A loop tryptophan, with an aspartate and a glutamate just beyond it, was the most distinctive residue of the site addressed here. The target was isoform 2 of the putative protein PTGES3L, or possibly one domain of it, and the binder was a nanobody of 113 residues. Every structure and effect described was computed, and no binding was measured.

Target sequence: MERQPARTLWYDRPKYVFMEFCVEDSTDVSVLIEDHRVVFSCRNGDGVELYNEIEFYAKVNSKDSQDKRSGRSITCFVRKWKEKVAWPRLTKEDIKPVWLSVDFDNWRDWEGDDEVELAQVEHYAEMHTSHSTHEEIRRL

Starting nanobody: EVQLVESGGGVVQPGGSLRLSCVASRINFKDYLIAWYRQTPGNQRDWLATILSGGETGYADSVKGRFTVSRDNAKNTVYLQMNSLRPEDTALYYCRDRVTDYWGQGTLVTVSS

Predicted complex (target, then binder):
Amino acid sequence: MERQPARTLWYDRPKYVFMEFCVEDSTDVSVLIEDHRVVFSCRNGDGVELYNEIEFYAKVNSKDSQDKRSGRSITCFVRKWKEKVAWPRLTKEDIKPVWLSVDFDNWRDWEGDDEVELAQVEHYAEMHTSHSTHEEIRRL
Amino acid sequence: EVQLVESGGGVVQPGGSLRLSCVASRINFKDYLIAWYRQTPGNQRDWLATILSGGETGYADSVKGRFTVSRDNAKNTVYLQMNSLRPEDTALYYCRDRVTDYWGQGTLVTVSS
Repeated sequence: MERQPARTLWYDRPKYVFMEFCVEDSTDVSVLIEDHRVVFSCRNGDGVELYNEIEFYAKVNSKDSQDKRSGRSITCFVRKWKEKVAWPRLTKEDIKPVWLSVDFDNWRDWEGDDEVELAQVEHYAEMHTSHSTHEEIRRL
Repeated sequence: EVQLVESGGGVVQPGGSLRLSCVASRINFKDYLIAWYRQTPGNQRDWLATILSGGETGYADSVKGRFTVSRDNAKNTVYLQMNSLRPEDTALYYCRDRVTDYWGQGTLVTVSS
């Protein structure tokens, strides 16, 4: 049986690649971040199985990477192995899957260190762990 | 060594259009992350637009709807189509590969009334 991919958004920063699997009301969520790939699976609100496997453009530090779930999506904070190198694409191969897009609402032309980057990761984690429901998170 | 060469600058009346080109010297063009910037005297460079290797594009608010970035991988070229030009768009325009951090020499655009 063919597995459907979740729509995925991404952007990078000097130290992290940020990914969002856009699945509302997900269950059975599994995120496996390895040094060269991520494997994502879940069931959406309609019970449909979703699956993505992405080989990364460059090596990441899987042990310093994390994922966080909300009612709206699953976000990955993927720590770059080599910092301050801009990624021209998320994927190792230069074939772009139709379900993968750049998150230009959050993308920016960064230079050097981004002092806000670590604060963003910590802020996002706090928002998802305190007072959260997926309905409340969606309003943010 | 990566080299980028801009061209297409010139003098144009307000409301006019220009198309800038950024030609890359390397055959691995599909791995480039090309962005356009401009600089006026006494100011820092302003980011305008970016095109990723997969063809995705992003724009600064100041140029959205007026400027369009595109790429032709067969010609190792990125274009910046500038429409509805204003005197405020007068600047030196640069392309840059963000992966290698290499800049072109710039091409001058003058919008005069």

Residues are numbered sequentially along each chain, without an antibody numbering scheme. In the starting model, that tryptophan, target W107, lay against binder W47 and T50. Target D109 formed a hydrogen bond with binder Y37 and a salt bridge with binder R98, while target E111 paired with binder R96. Along another stretch of loop, target P88 met binder L33, S53 and V99, and target R89 paired with binder D31. Each variant was made from the best design so far and compared with it, and only edits from an improved variant were carried forward.

The binder edit G54Y, in CDR2, was predicted to boost binding. Glycine had only grazed target K96. Tyrosine lay against target R89, D94, I95 and K96, and made hydrogen bonds to T91 and the backbones of E93 and I95. Its ring can rest on the hydrocarbon parts of long charged side chains while its hydroxyl finds polar partners, which probably suited this mixed surface. The variant became the best design so far.

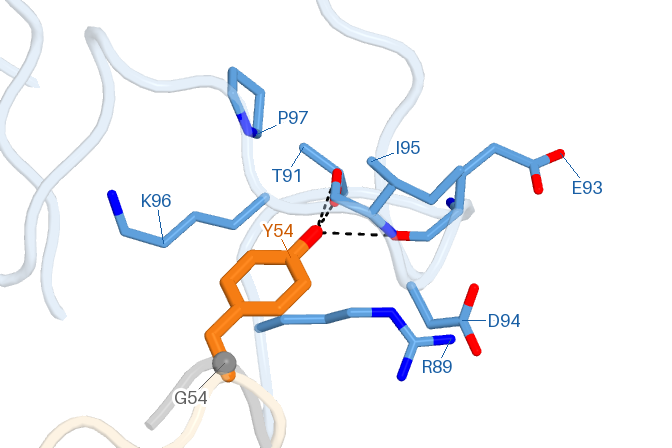
G54Y near target R89, T91 and E93 to P97, with the old side chain gray, the new one orange and target residues blue. Only one of the repeated predictions is pictured each time, with dashes for its possible hydrogen bonds; the text follows the consensus of the predictions, so the two can differ.

D31Y/Y54I was predicted to diminish binding sharply. No reliable complex emerged, so the new side chains had no contacts to inspect. The edits removed both the CDR1 charge that paired with target R89 and the ring and hydroxyl at position 54, and either loss could have mattered.

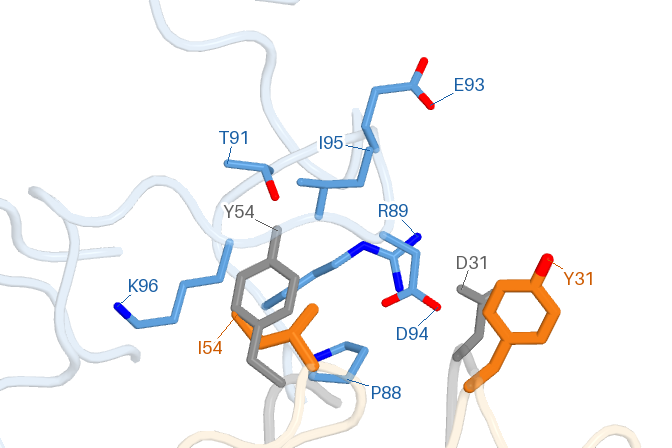
D31Y/Y54I with target P88, R89, T91 and E93 to K96.

With S53D/Y54G, predicted binding was diminished. Binder D53 kept the backbone hydrogen bond to target P88 and gained a salt bridge with R89, but lost serine's additional bond to the P88 backbone. Glycine 54 only brushed P88 and K96, and a salt bridge between binder K30 and target D94 disappeared. The new ion pair apparently could not repay these losses.

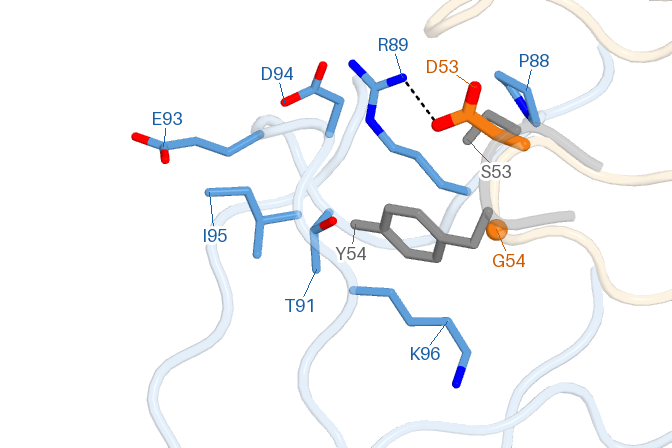
S53D/Y54G beside target P88, R89, T91 and D94 to K96.

Y54E alone was predicted to diminish binding greatly, and the nanobody could no longer be placed with confidence. Glutamate might seem a good partner for target R89 and K96, but E93 and D94 belong to the same loop. A likely explanation was that a flexible acid could not replace a broad ring on a surface carrying both charges.

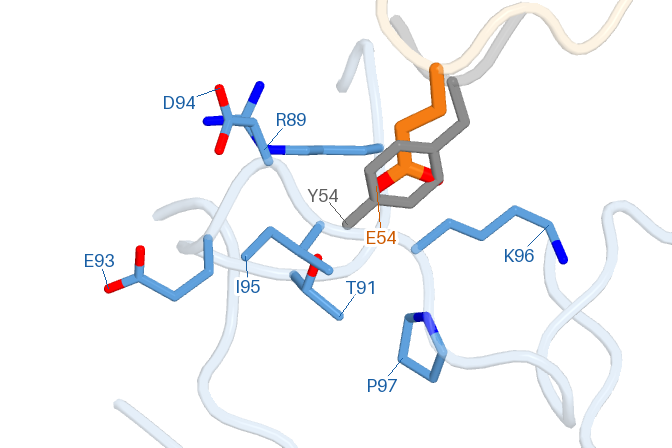
Y54E laid onto the earlier design's pose, with target R89, T91 and E93 to P97.

In CDR3, R96Y was predicted to diminish binding by a wide margin. The binder's arginine had formed a salt bridge with target E111, whereas tyrosine scarcely reached D109. Binder R98 shifted toward target W107, R108 and W110 and lost its salt bridge with D109. Binder Y37 also lost its hydrogen bond to D109, as did the backbone of binder K30 to target R89. The arginine thus seemed to support a wider polar network around the target's acidic patch.

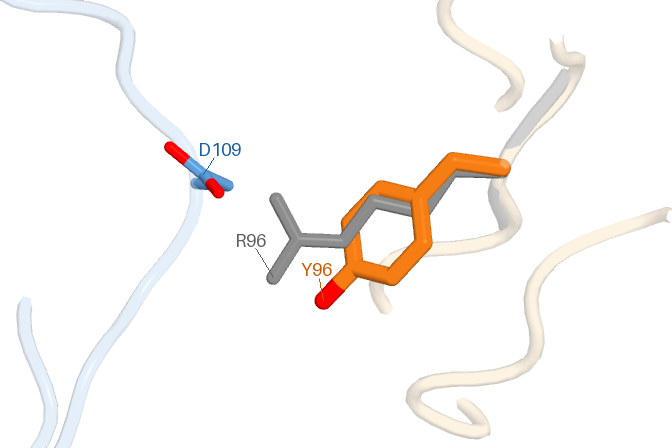
R96Y beside target D109, with the old binder laid onto the new pose.

The CDR1 pair D31E/L33H was predicted to diminish binding severely, leaving no trustworthy model of the complex. Glutamate preserved the charge that had paired with target R89 but lengthened its reach. Histidine put a polar ring where leucine had covered target A86 and P88. Disturbing that nonpolar contact was a plausible cause, although the edits were not tested separately.

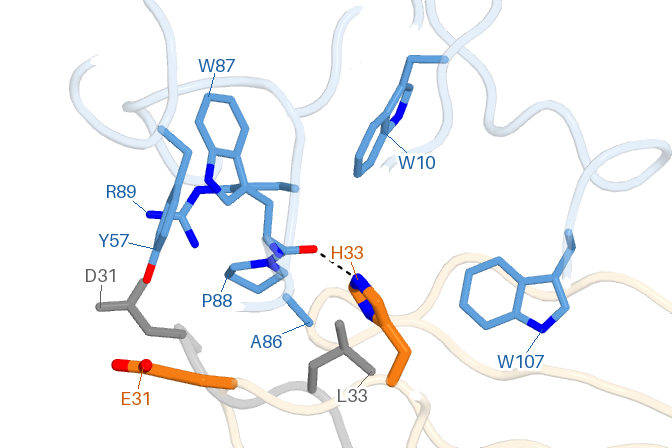
D31E/L33H near target A86, W87, P88 and R89.

L52P/G58S was also predicted to diminish binding steeply, and its placement was uncertain. Binder L52 had rested against target W10 and P88, while G58 had been at the edge of F104. Proline may have distorted CDR2, and serine offered little to an aromatic neighbor, but neither effect could be isolated.

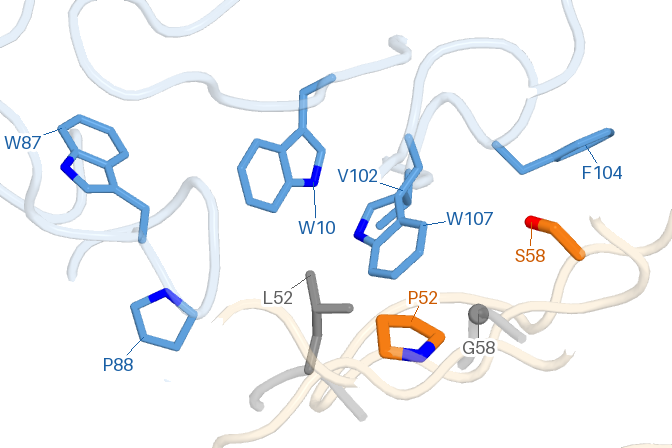
L52P/G58S among target W10, P88, F104 and W107.

D31F/S53G was predicted to boost binding. Binder F31 gave up the salt bridge and instead lay against target R89, a pairing in which an aromatic face can favor a positive charge. Glycine 53 kept the backbone hydrogen bond to P88 but shed serine's other contacts. Binder Y54 now reached target P97, while binder K30 lost its contacts with R89 and D94. Removing the serine side chain may have let CDR2 settle differently, though the credit belonged to the pair. Both edits joined Y54 in the best design so far.

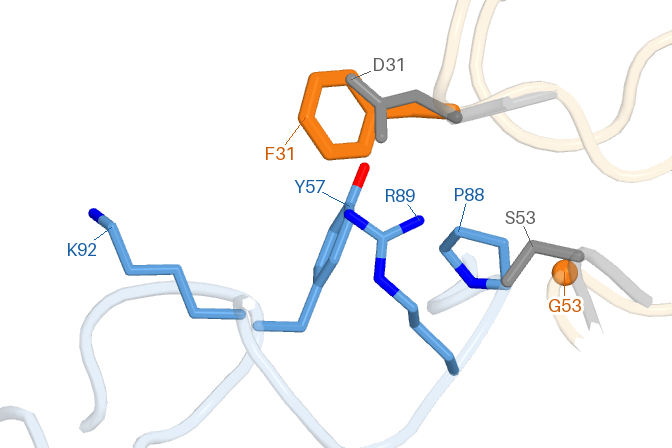
D31F/S53G with target Y57, P88, R89 and K92.

For Y32I, in CDR1, the prediction was diminished binding. Tyrosine and isoleucine each made only marginal contact with target P88, so the contacts did not explain the difference.

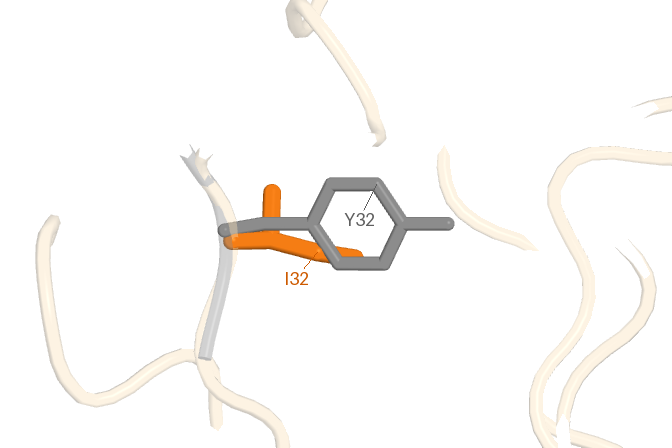
Y32I, with no target residue close enough to be drawn.

E56M, in CDR2, was predicted to diminish binding heavily and gave no dependable binding arrangement. Glutamate had lain against target V102 and F104, nonpolar residues that might have been expected to welcome methionine. Its charge may have mattered, perhaps through nearby target K96, but the contacts did not establish this.

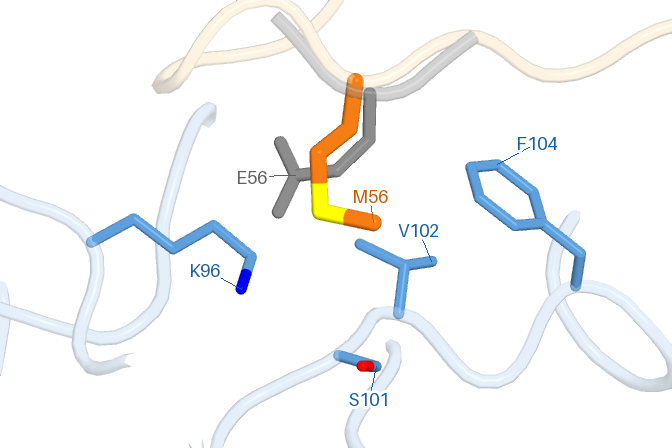
E56M near target K96, S101, V102 and F104.

F31D/Y54G was predicted to diminish binding drastically, with no credible complex. These reversions removed both aromatic side chains that had met target R89, and left a design differing from the start only by S53G. Glycine 53 therefore seemed insufficient without them.

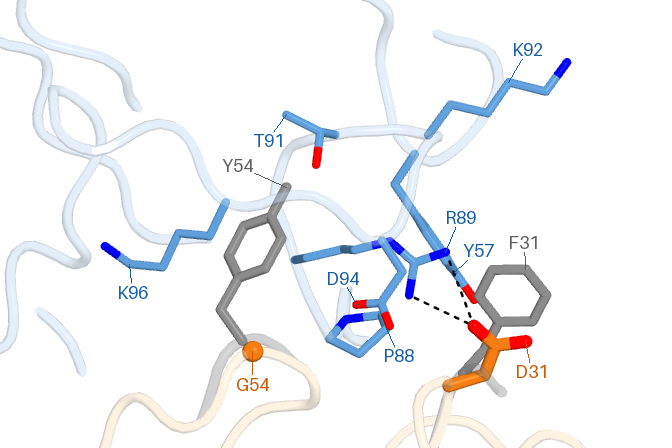
F31D/Y54G beside target P88, R89, T91, D94 and K96.

G53P/Y54F brought a large predicted diminution in binding, and the position of the nanobody was unresolved. Proline lacks a backbone NH and restricts the chain, which could have broken the backbone pairing with target P88. Phenylalanine kept the ring but lacked the hydroxyl available for bonding to target T91 and E93. The variant did not show which change cost more.

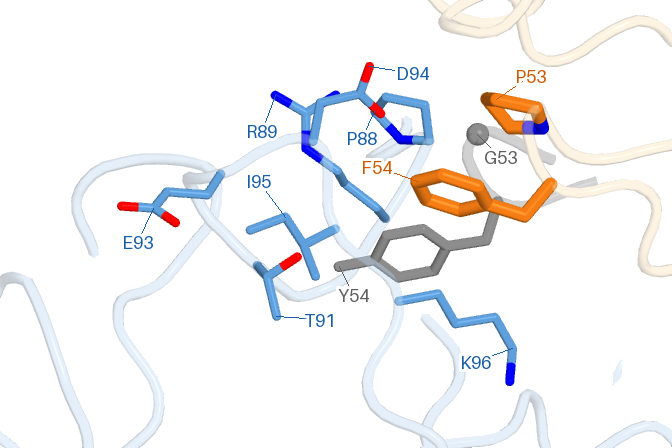
G53P/Y54F with target P88, R89, T91 and E93 to K96.

F31I/Y54H was predicted to diminish binding substantially. Binder I31 found no steady partner. H54 made a hydrogen bond to target D94 and still touched I95 and K96, but lost tyrosine's contacts with R89, T91, E93 and P97. Binder G53 lost its backbone bond to P88, while binder E56 gained contact with target K96 and a bond to the V102 backbone. The smaller side chains seemed to loosen the hold on the P88 and R89 stretch.

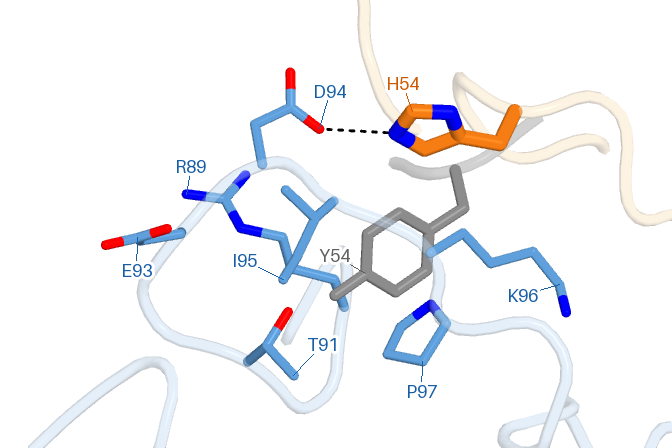
Y54H near target R89, T91 and E93 to P97.

Even the conservative edit L52V was predicted to diminish binding strongly. Leucine had reached target W10 and F104, whereas valine met only V102. Binder Y54 shifted too, gaining backbone bonds to target L90 and T91 but losing E93 and P97. The shorter, branched valine probably could not span the gap to the target's aromatic rings, and CDR2 sat differently as a result.

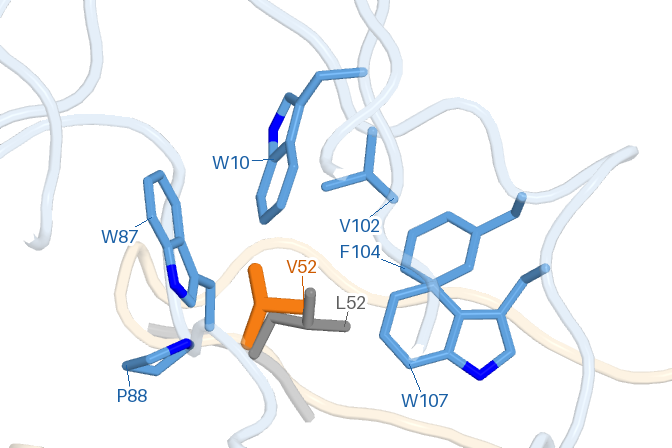
L52V among target W10, V102, F104 and W107.

Y32K/G58V was predicted to boost binding. Binder K32 lay against target P88, which tyrosine had only skimmed, although this brought its positive charge close to R89. Valine 58 contacted both F104 and W107, where glycine had offered almost nothing. Binder L52 lost F104 and binder Y54 lost P97. The added nonpolar contact plausibly outweighed these losses and the like charges, but neither edit was tested alone. Both were carried into the best design so far.

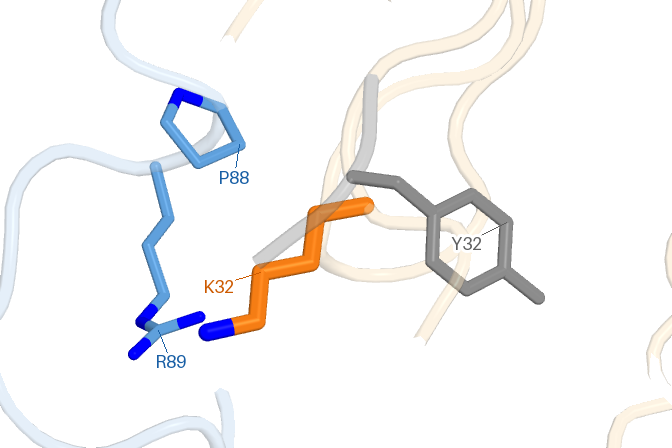
Y32K beside target P88 and R89.

T50M/V58M was predicted to diminish binding considerably. Binder M50 kept threonine's contact with target W107 and added D109, and M58 met F104 and W107 just as valine had. Only the contact between binder K32 and target P88 was lost, so the contacts hardly explained the size of the drop. Long, flexible side chains may have crowded a space that compact ones fitted.

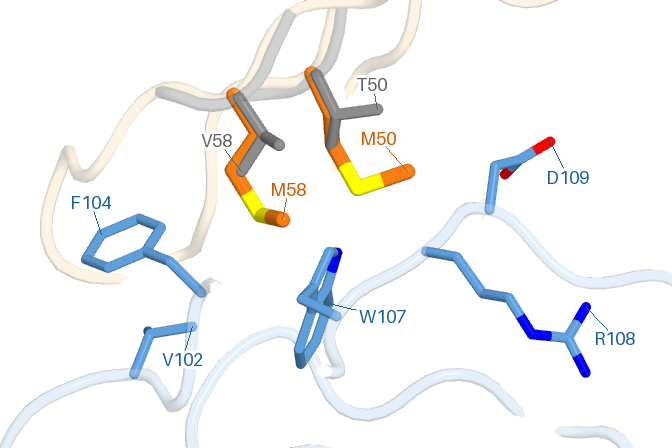
T50M/V58M near target F104, W107 and D109.

L33Y/Y54R was predicted to diminish binding markedly, and no convincing complex was obtained. Tyrosine may have been too bulky for the place leucine had occupied against target A86 and P88. Arginine at position 54 gave up the ring and could have been repelled by target R89 and K96. Their separate effects remained unknown.

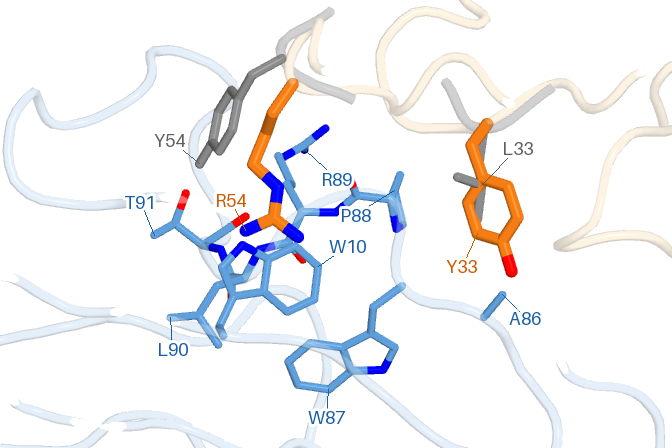
L33Y/Y54R laid onto the earlier design's pose, with target A86 to T91.

The best design overall carried D31F/Y32K/S53G/G54Y/G58V. Its interface was modelled with confidence, and it was predicted to bind far better than the starting nanobody.

Final nanobody: EVQLVESGGGVVQPGGSLRLSCVASRINFKFKLIAWYRQTPGNQRDWLATILGYGETVYADSVKGRFTVSRDNAKNTVYLQMNSLRPEDTALYYCRDRVTDYWGQGTLVTVSS

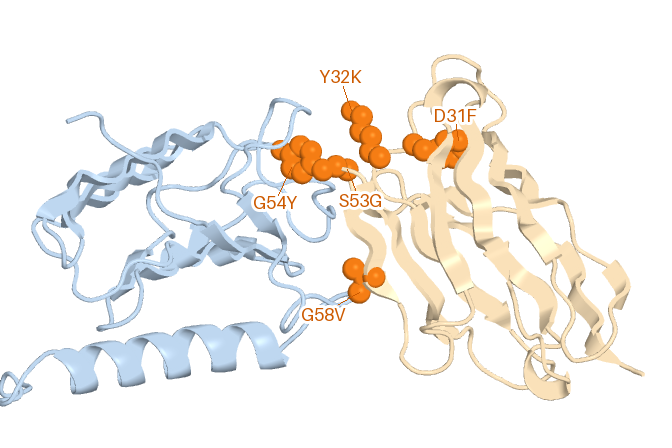
The whole final complex, with the target pale blue, the binder pale orange and side chains that differ from the start as orange spheres.

The predictions favored a binder that held several patches of this target together. The loop from target R89 to K96 was best served by tyrosine at binder position 54, combining a broad ring with hydrogen bonding. Target P88 was held by the backbone of binder G53, with L33, V99 and K32 around it. Phenylalanine at binder position 31 arrived in a favorable pair, but was not among the final contacts. Near target V102, F104 and W107, the favored binder residues were W47, a compact T50 and V58, leucine at 52 and glutamate at 56. The acidic target residues D109 and E111 called for binder R98 and R96, supported by Y37.

The predictions argued against replacing binder Y54 or R96, shortening L52, or putting isoleucine at 32 or methionine at 56. Prolines at 52 or 53, polar rings at 33 and methionines at 50 and 58 also appeared only in variants that fared poorly, though always alongside another edit.